A phenylalanine on one of the target's strands marks our site, with a leucine-bearing loop nearby. The target is a gamma-glutamylcyclotransferase AIG2-like domain-containing protein from a Deltaproteobacteria bacterium.

Here is the target sequence: MHYFAYGSNLNWPQMQRRCPSSRFVCVARLPDYQFGITRHSRLRNCGTANVFPAAGQEVWGAVYDVCDKDLGLLDGFEDGYRREILPVYGLGDGQSPINVLVYVAELELDVPLPNAEYRRLVLEGAKHWNLPLLYLSMLEKIQAAL

And here is our starting minibinder, 75 residues long: QKSKKDLTKEDIKSAKDIIKKLFGEEGLPNFTFETLEDAKKAVKFLRNKSKAKSKEDKEKAARVTTFFRIHFGIF

Here is the predicted structure of the unmutated complex.
């Protein structure tokens, strides 16, 4: 199954450890959604990434191919998220959409800052996959707790 | 980190424009909106207003929060 990562699972070493079957497919964009720190992770005890509807905005991430067994293991890390099937588009004009699994959390507006480790995982992953420079510039402005 | 107390005229305009676009005139603060602290108050106001409203209003508040985080370096 195709899985779209936009948070710490952009970090390839983490993704391989959580989902040993994972294979990179492409960089893709999720249109009419926006990235935000709007989920409180109990596991990490900090604010973490989410996506939510926002007309005219887009979220960039990595598409992985992952077996159903490993997706079941992801649910343990994605507490408070629901599974959605959404269309994403690879690089280039005229691309056909790819239907992908996306974890979407209920919006929480008063979450703590991400911790430094979480922010590092997201940024390292985003740089590793060469997400667009303008998008990387946005991610770099996210502040973390000291 | 940006350490400025006052927002530029352009920052104030951009902040008001996104609030107005998403929440209309009724979303705009009725207090002076000149400092970074005023921007924080505006976001808190919208977050509290959105807690008693639809999921769509929560999404709009999240958009304003994210915009302020990116452009003003707060939250």
């Amino acid at each position: 199954m195709h899985y779209f990562a936009y948070g710490s699972n952009l970090n390839w070493p983490q993704m391989q450890r959580r989902c040993p079957s994972s294979r990179f497919v492409c960089v893709a964009r999720l249109p009419d959604y926006q990235f935000g720190i709007t989920r409180h992770s109990r596991l990490r005890n900090c604010g973490t990434a989410n996506v939510f509807p926002a007309a005219g905005q887009e979220v960039w991430g990595a598409v992985y191919d992952v077996c159903d067994k490993d997706l079941g293991l992801l649910d343990g890390f994605e507490d408070g998220y629901r599974r959605e099937i959404l269309p994403v588009y690879g690089l280039g004009d005229g691309q056909s959409p790819i239907n992908v699994l996306v974890y979407v959390a209920e919006l929480e507006l008063d979450v703590p800052l991400p911790n430094a480790e979480y922010r590092r995982l997201v940024l390292e992953g985003a740089k590793h996959w060469n997400l667009p420079l303008l998008y990387l510039s946005m991610l770099e402005k996210i502040q973390a707790a000291l | 980190q940006k350490s400025k107390k006052d927002l530029t005229k352009e920052d104030i305009k951009s902040a008001k424009d996104i609030i107005k676009k998403l929440f209309g005139e009724e979303g705009l603060p009725n207090f002076t909106f000149e400092t970074l602290e005023d921007a924080k108050k505006a976001v808190k106001f919208l977050r509290n207003k959105s807690k008693a409203k639809s999921k769509e209003d929560k999404e709009k508040a999240a958009r304003v929060t994210t915009f302020f985080r990116i452009h003003f370096g707060i939250f």

Every structure and outcome you will meet is computed, and none is measured. At the start, the binder's third helix lies across that phenylalanine, Phe52, while its second helix reaches the target's loop at Leu109 and Asp110.

## Mutant 1

Thr66→Ala ranks worse than the start. This threonine, in the binder's third helix, only grazes the target's Gln34, Phe35, Gly36 and Phe52. Yet with alanine the binder has no reliable placement, so even that light fit seems to matter.

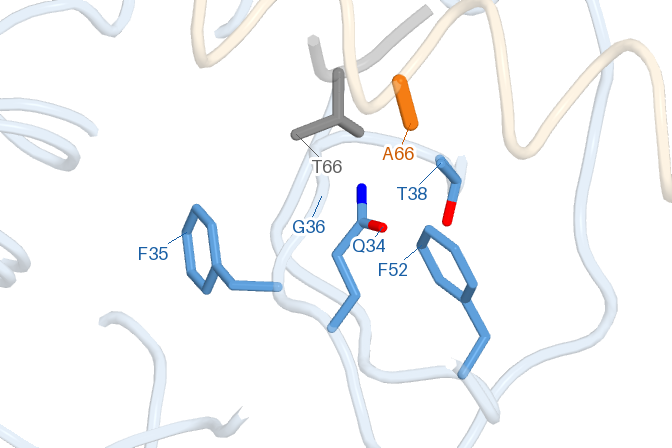
Thr66→Ala, with the old side chain gray, the new one orange, and the target's Gln34, Phe35, Gly36, Thr38 and Phe52 blue. Here and below, any dashes link polar atoms that lie close in one sampled model; the text goes by what most predictions agree on, which may be fewer bonds.

## Mutant 2

Arg63→Lys/Ile74→Leu also ranks worse. The binder's Arg63 rests on the target's Phe52 and Ala54, while its loop residue Ile74 makes no lasting contact. Both edits are conservative, but the pose becomes uncertain, and we cannot say which is responsible.

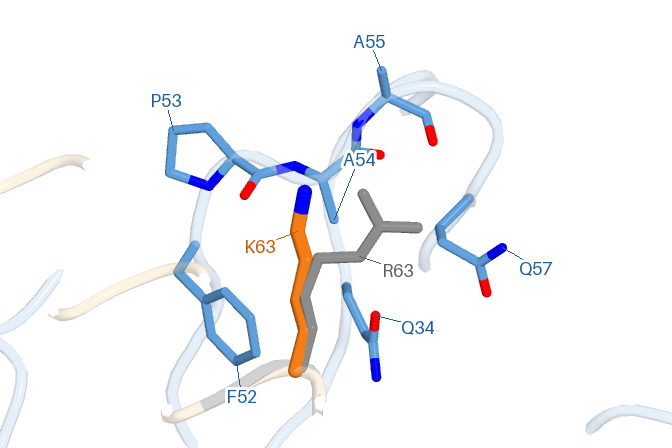
Arg63→Lys, laid onto the earlier pose, near the target's Phe52 and Ala54.

## Mutant 3

With Arg47→Tyr/Lys51→Leu/Glu59→Leu, the design ranks worse. Arg47, in the binder's second helix, hydrogen-bonds to the target's Leu109 backbone and forms a salt bridge with Asp110. The binder's Glu59 lies against the target's Pro53 and Leu107, and its Lys51 has no stable partner. Trading these charges for greasier side chains leaves no dependable pose.

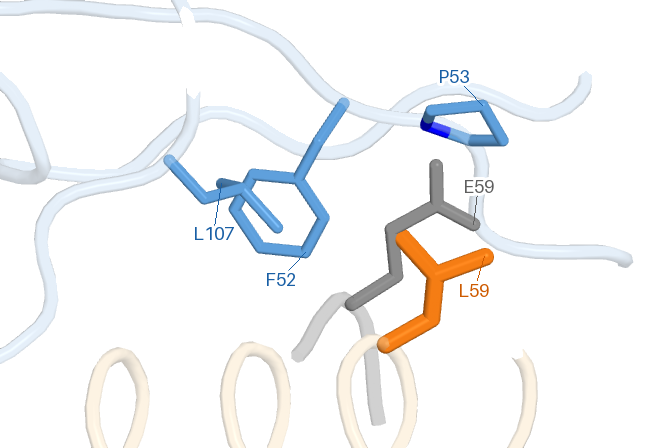
Glu59→Leu beside the target's Phe52, Pro53 and Leu107.

## Mutant 4

Next, Lys55→His/Arg63→Leu ranks worse. The binder's Lys55 sits near the target's Arg82, so you might expect histidine to ease the repulsion. Any such benefit may be outweighed by disturbing position 63 over the target's Phe52, though the placement is too uncertain to tell.

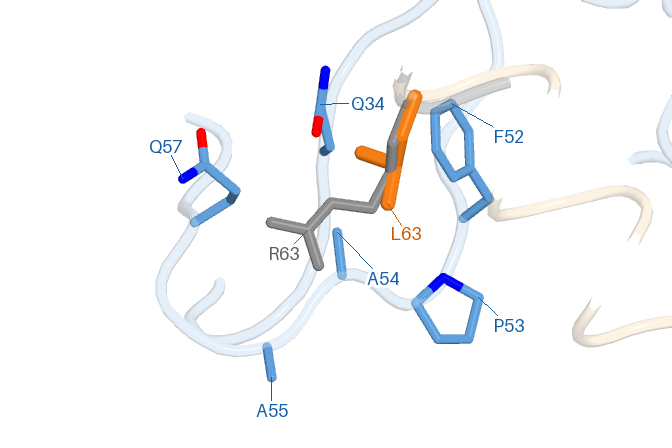
Arg63→Leu, overlaid on the earlier pose, by the target's Phe52 and Ala54.

## Mutant 5

Lys58→Gly/Glu59→Leu/Ala62→Met ranks worse than the start. These third-helix positions all face the target's Leu107, and Ala62 also meets the target's Phe52. Glycine may loosen the helix, and methionine may crowd the interface, but there is no settled pose to inspect.

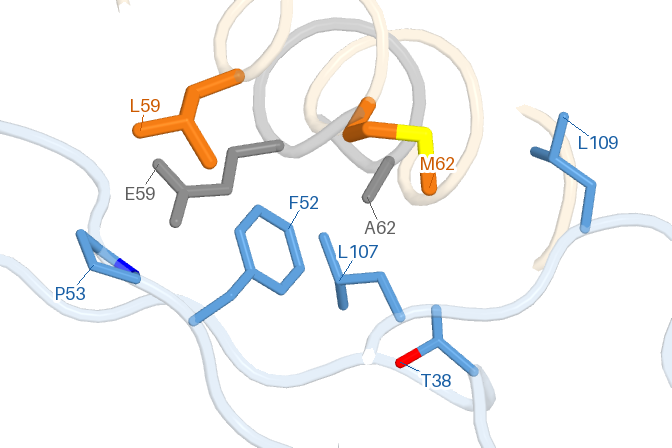
Ala62→Met and Glu59→Leu among the target's Phe52, Pro53, Leu107 and Leu109.

## Mutant 6

On its own, Ala62→Leu ranks worse. Alanine tucks its methyl group against the target's Phe52 and Leu107, whereas leucine leaves the binder without a clear position. The likely lesson is that a hydrophobic spot can still be too tight for a larger hydrophobic side chain.

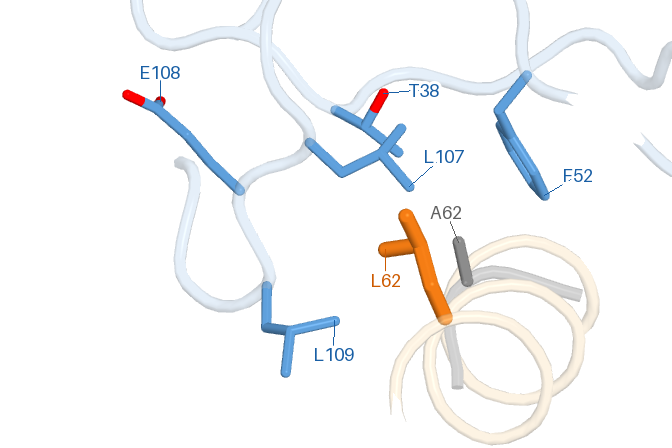
Ala62→Leu facing the target's Thr38, Phe52 and Leu107.

## Mutant 7

Arg47→Ala/Arg63→Gln/Phe75→Tyr ranks better and becomes the running best. Position 47 gives up its hydrogen bond and salt bridge, and now just brushes the target's Leu109. Gln63 keeps the packing on the target's Ala54 but not on Phe52. At the binder's tip, where phenylalanine only skims the target's Leu113, tyrosine settles against both Leu113 and Gln143. A ring with a polar edge plausibly suits that mixed surface, but no edit can take the credit alone.

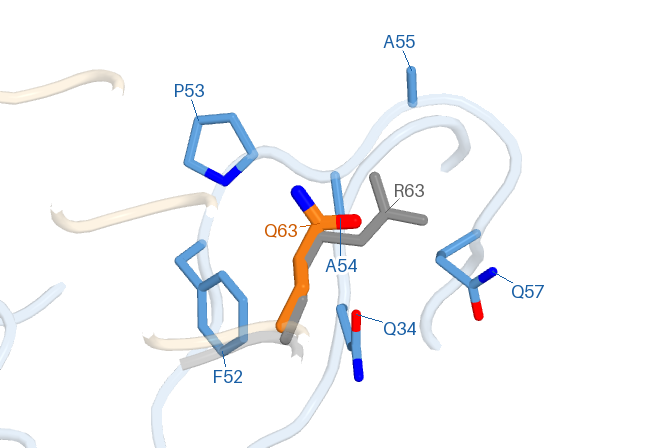
Arg63→Gln near the target's Phe52, Pro53 and Ala54.

## Mutant 8

Against this new running best, Pro29→Lys/Ala62→Leu/Thr66→Ala ranks far worse. The binder's loop residue Pro29 has no regular contact, but the other edits both sit over the target's Phe52, and each is unfavorable alone in the starting design. They probably explain why no reliable pose emerges.

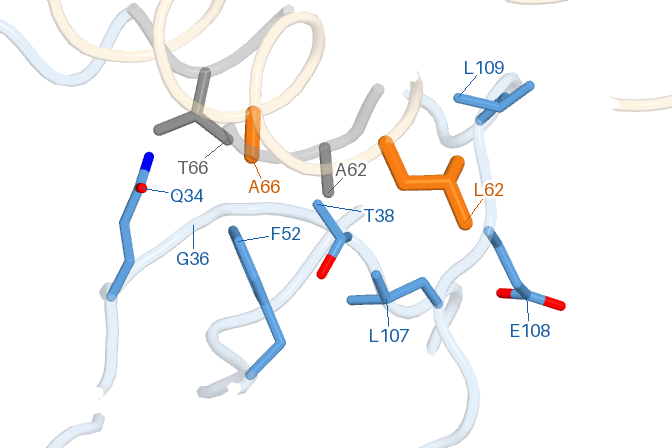
Ala62→Leu and Thr66→Ala opposite the target's Gly36, Thr38, Phe52 and Leu107.

## Mutant 9

Arg69→Met/Tyr75→Ser ranks far worse too. In the running best, the third helix's Arg69 donates a hydrogen bond to the target's Leu109 backbone. Methionine's side chain cannot do that, and serine has no ring to lay on the target's Leu113. Either loss could account for the uncertain placement.

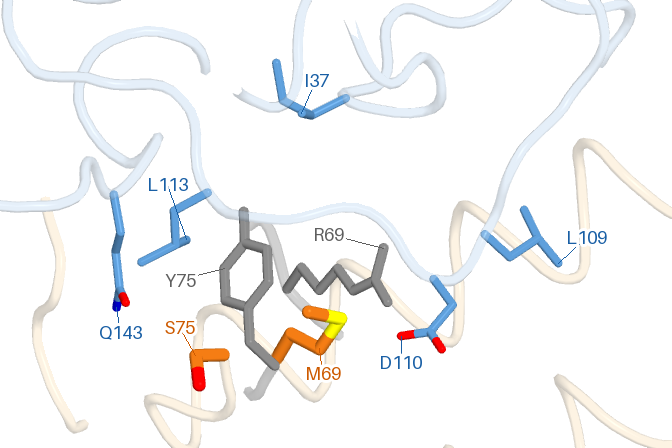
Tyr75→Ser and Arg69→Met, laid onto the earlier pose, with the target's Leu109, Leu113 and Gln143.

## Mutant 10

For Ala47→Lys/Ser50→Asp/Tyr75→Ser, the ranking is far worse. The binder's Ala47 and Ser50 only skim the target's Leu109, so Tyr75 has the most packing to lose. That makes the missing ring a suspect, although we have no trustworthy pose to check.

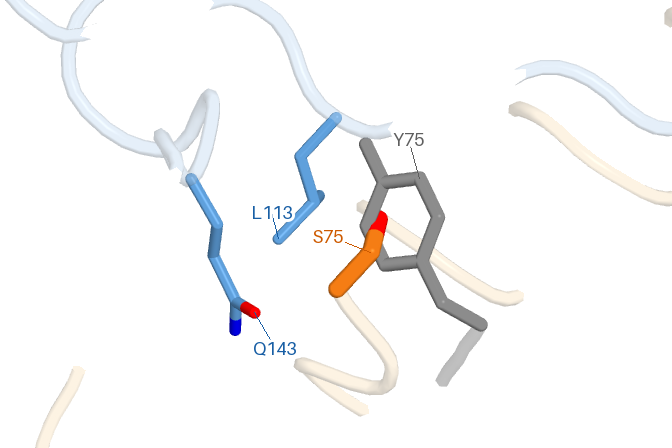
Tyr75→Ser, superposed on the earlier pose, beside the target's Leu113 and Gln143.

## Mutant 11

Glu59→Ile/Arg69→Ser/Tyr75→Asp ranks far worse. It alters the side chain resting on the target's Pro53, removes the arginine that reaches the target's Leu109 backbone, and swaps the terminal ring for a small acid. The pose is unresolved, perhaps because separate footholds change together.

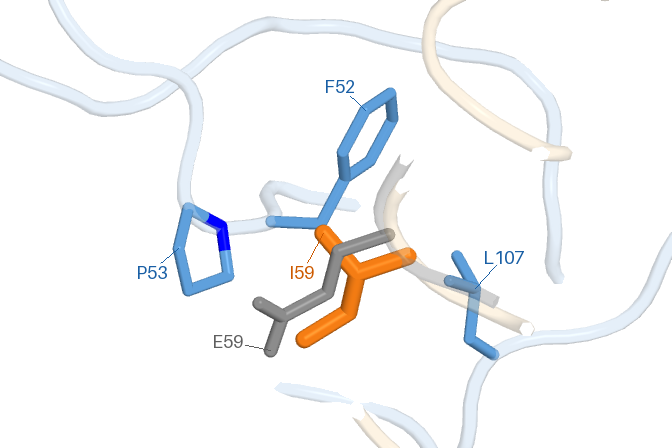
Glu59→Ile next to the target's Phe52, Pro53 and Leu107.

## Mutant 12

With Glu59→Tyr/Ala62→Ile/Gln63→Val, the design again ranks far worse. The original residues cover the target's Phe52, Pro53, Ala54 and Leu107, and their replacements find no convincing fit. Isoleucine and valine branch close to the backbone, which helices tolerate less well, and position 62 may again be crowded.

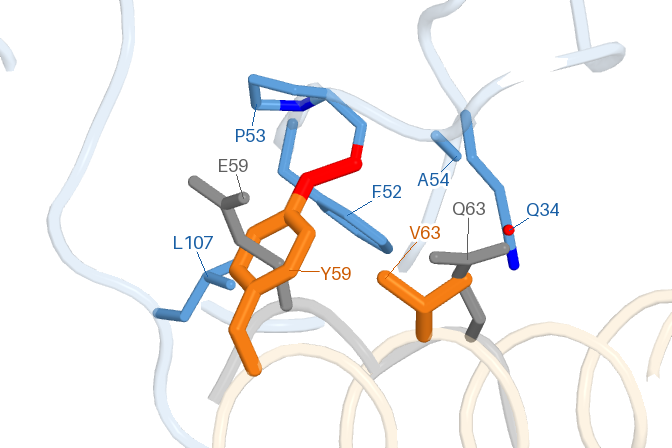
Gln63→Val and Glu59→Tyr around the target's Phe52, Pro53 and Ala54.

## Mutant 13

Phe23→Tyr/His71→Asn ranks better, and we carry both edits forward. Position 23, in the binder's first helix, makes no lasting target contact either way. On the third helix, His71 merely grazes the target's Lys141, while asparagine hydrogen-bonds to it. An amide oxygen suits a lysine, so this is the likelier contributor, though it is not tested alone. Elsewhere, the binder's Ala47 settles onto the target's Leu109, and its Lys58 gains a salt bridge to the target's Glu106.

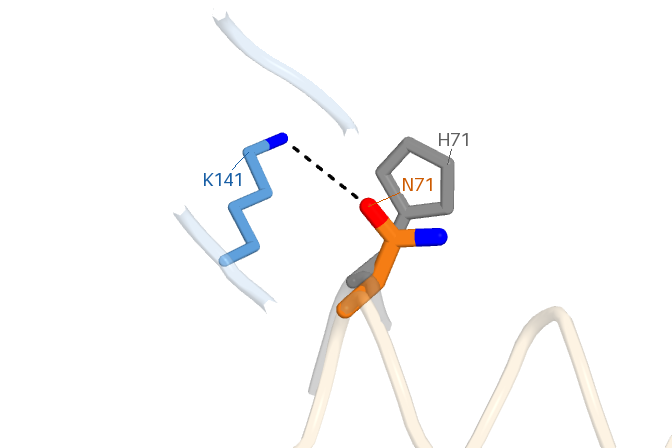
His71→Asn beside the target's Lys141.

## Mutant 14

Ala47→Lys/Lys58→Glu/Arg69→Asn ranks far worse. Lys47 recovers the starting arginine's hydrogen bond and salt bridge at the target's Leu109 and Asp110. However, reversing the charge at 58 breaks the pairing with the target's Glu106, and the shorter Asn69 loses the backbone hydrogen bond. The losses appear to outweigh anything gained.

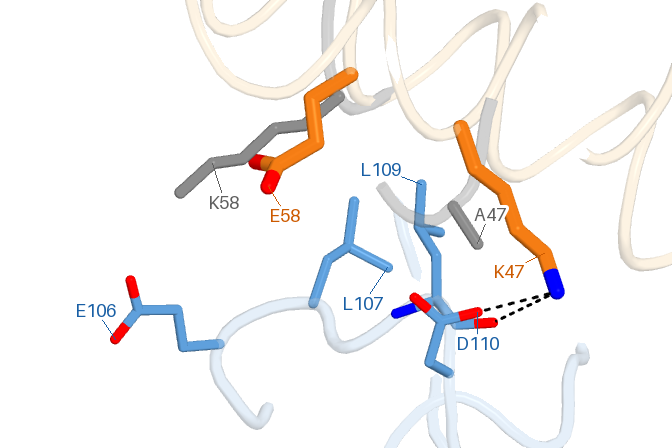
Ala47→Lys and Lys58→Glu along the target's Glu106, Leu107, Leu109 and Asp110.

## Mutant 15

Lys58→Met ranks better and gives us a new running best. The salt bridge to the target's Glu106 goes, and methionine instead lies across Leu107 and Leu109. A flexible nonpolar chain covering these leucines seems worth more than the charge pair. The binder's Tyr75 also regains its packing against the target's Gln143.

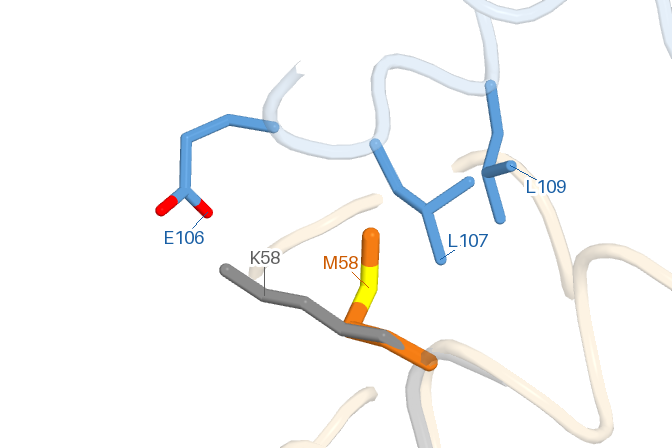
Lys58→Met with the target's Glu106, Leu107 and Leu109.

## Mutant 16

Ser50→Ala/Thr66→Ala ranks far worse. Position 50 has no regular contact before or after. Ala66 rests on the target's Phe52, replacing threonine's light, broad touch across the strands. Meanwhile, the binder's Arg69 and Tyr75 pick up the target's Ile37, and the tyrosine also meets the target's Pro114. This suggests the interface shifts into a less favorable arrangement.

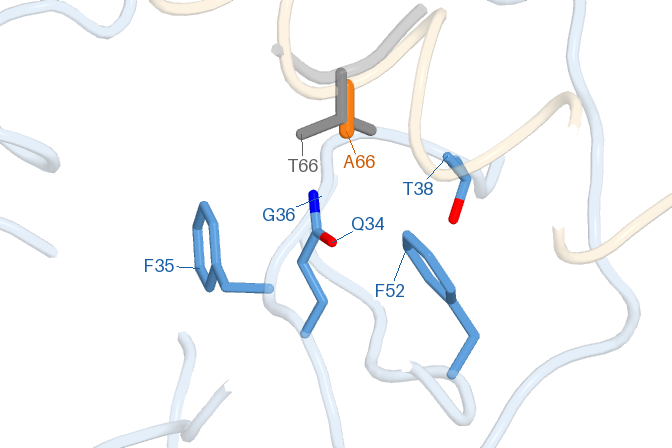
Thr66→Ala over the target's Gln34, Phe35, Gly36, Thr38 and Phe52.

## Mutant 17

Ser50→Ala alone ranks worse. This binder loop position goes from no stable contact to brushing the target's Leu109, which does not explain the result. The drop is smaller than in the previous mutant, so Thr66→Ala appears to add its own cost there.

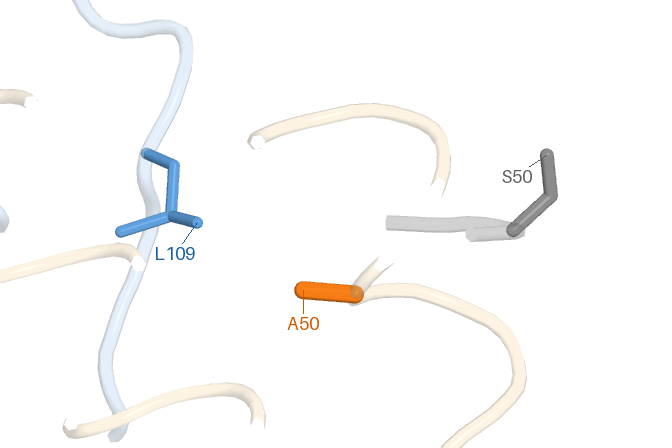
Ser50→Ala near the target's Leu109, with the old binder laid onto the new pose.

## What this target wants

The best design overall is mutant 15, carrying Phe23→Tyr/Arg47→Ala/Lys58→Met/Arg63→Gln/His71→Asn/Phe75→Tyr. It ranks far better than the start, and its interface is predicted with confidence.

Here is its sequence: QKSKKDLTKEDIKSAKDIIKKLYGEEGLPNFTFETLEDAKKAVKFLANKSKAKSKEDMEKAAQVTTFFRINFGIY

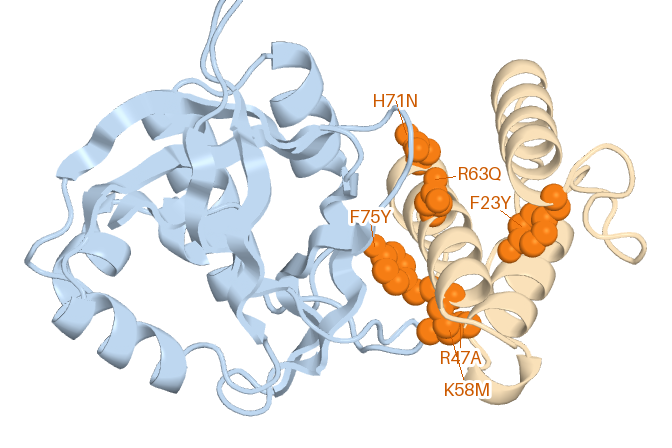
The final complex, with the target pale blue, the binder pale orange and side chains that differ from the start as orange spheres.

The predictions favor a helix fitted closely over the target's Phe52, with a small alanine at binder position 62 and threonine at 66. Alongside, the binder's Glu59 meets the target's Pro53, and its Gln63 now meets both Phe52 and Ala54. On the target's loop, the predictions favor methionine at 58 against Leu107 and Leu109, and the best design keeps a long hydrogen-bond donor, Arg69, for the Leu109 backbone. Alanine suffices at binder position 47.

Farther along, the binder's Ile70 gives nonpolar cover to the target's Met138, Lys141 and Ile142. An amide at 71 for the target's Lys141 and a tyrosine at 75 for its Leu113 and Gln143 also look favorable, though both arrive with other edits.

What the predictions disfavor is bulk at binder position 62 and alanine at 66 or 50. Mutants that give up Arg69 or the ring of Tyr75 rank far worse as well, though those losses are only ever tested in combination.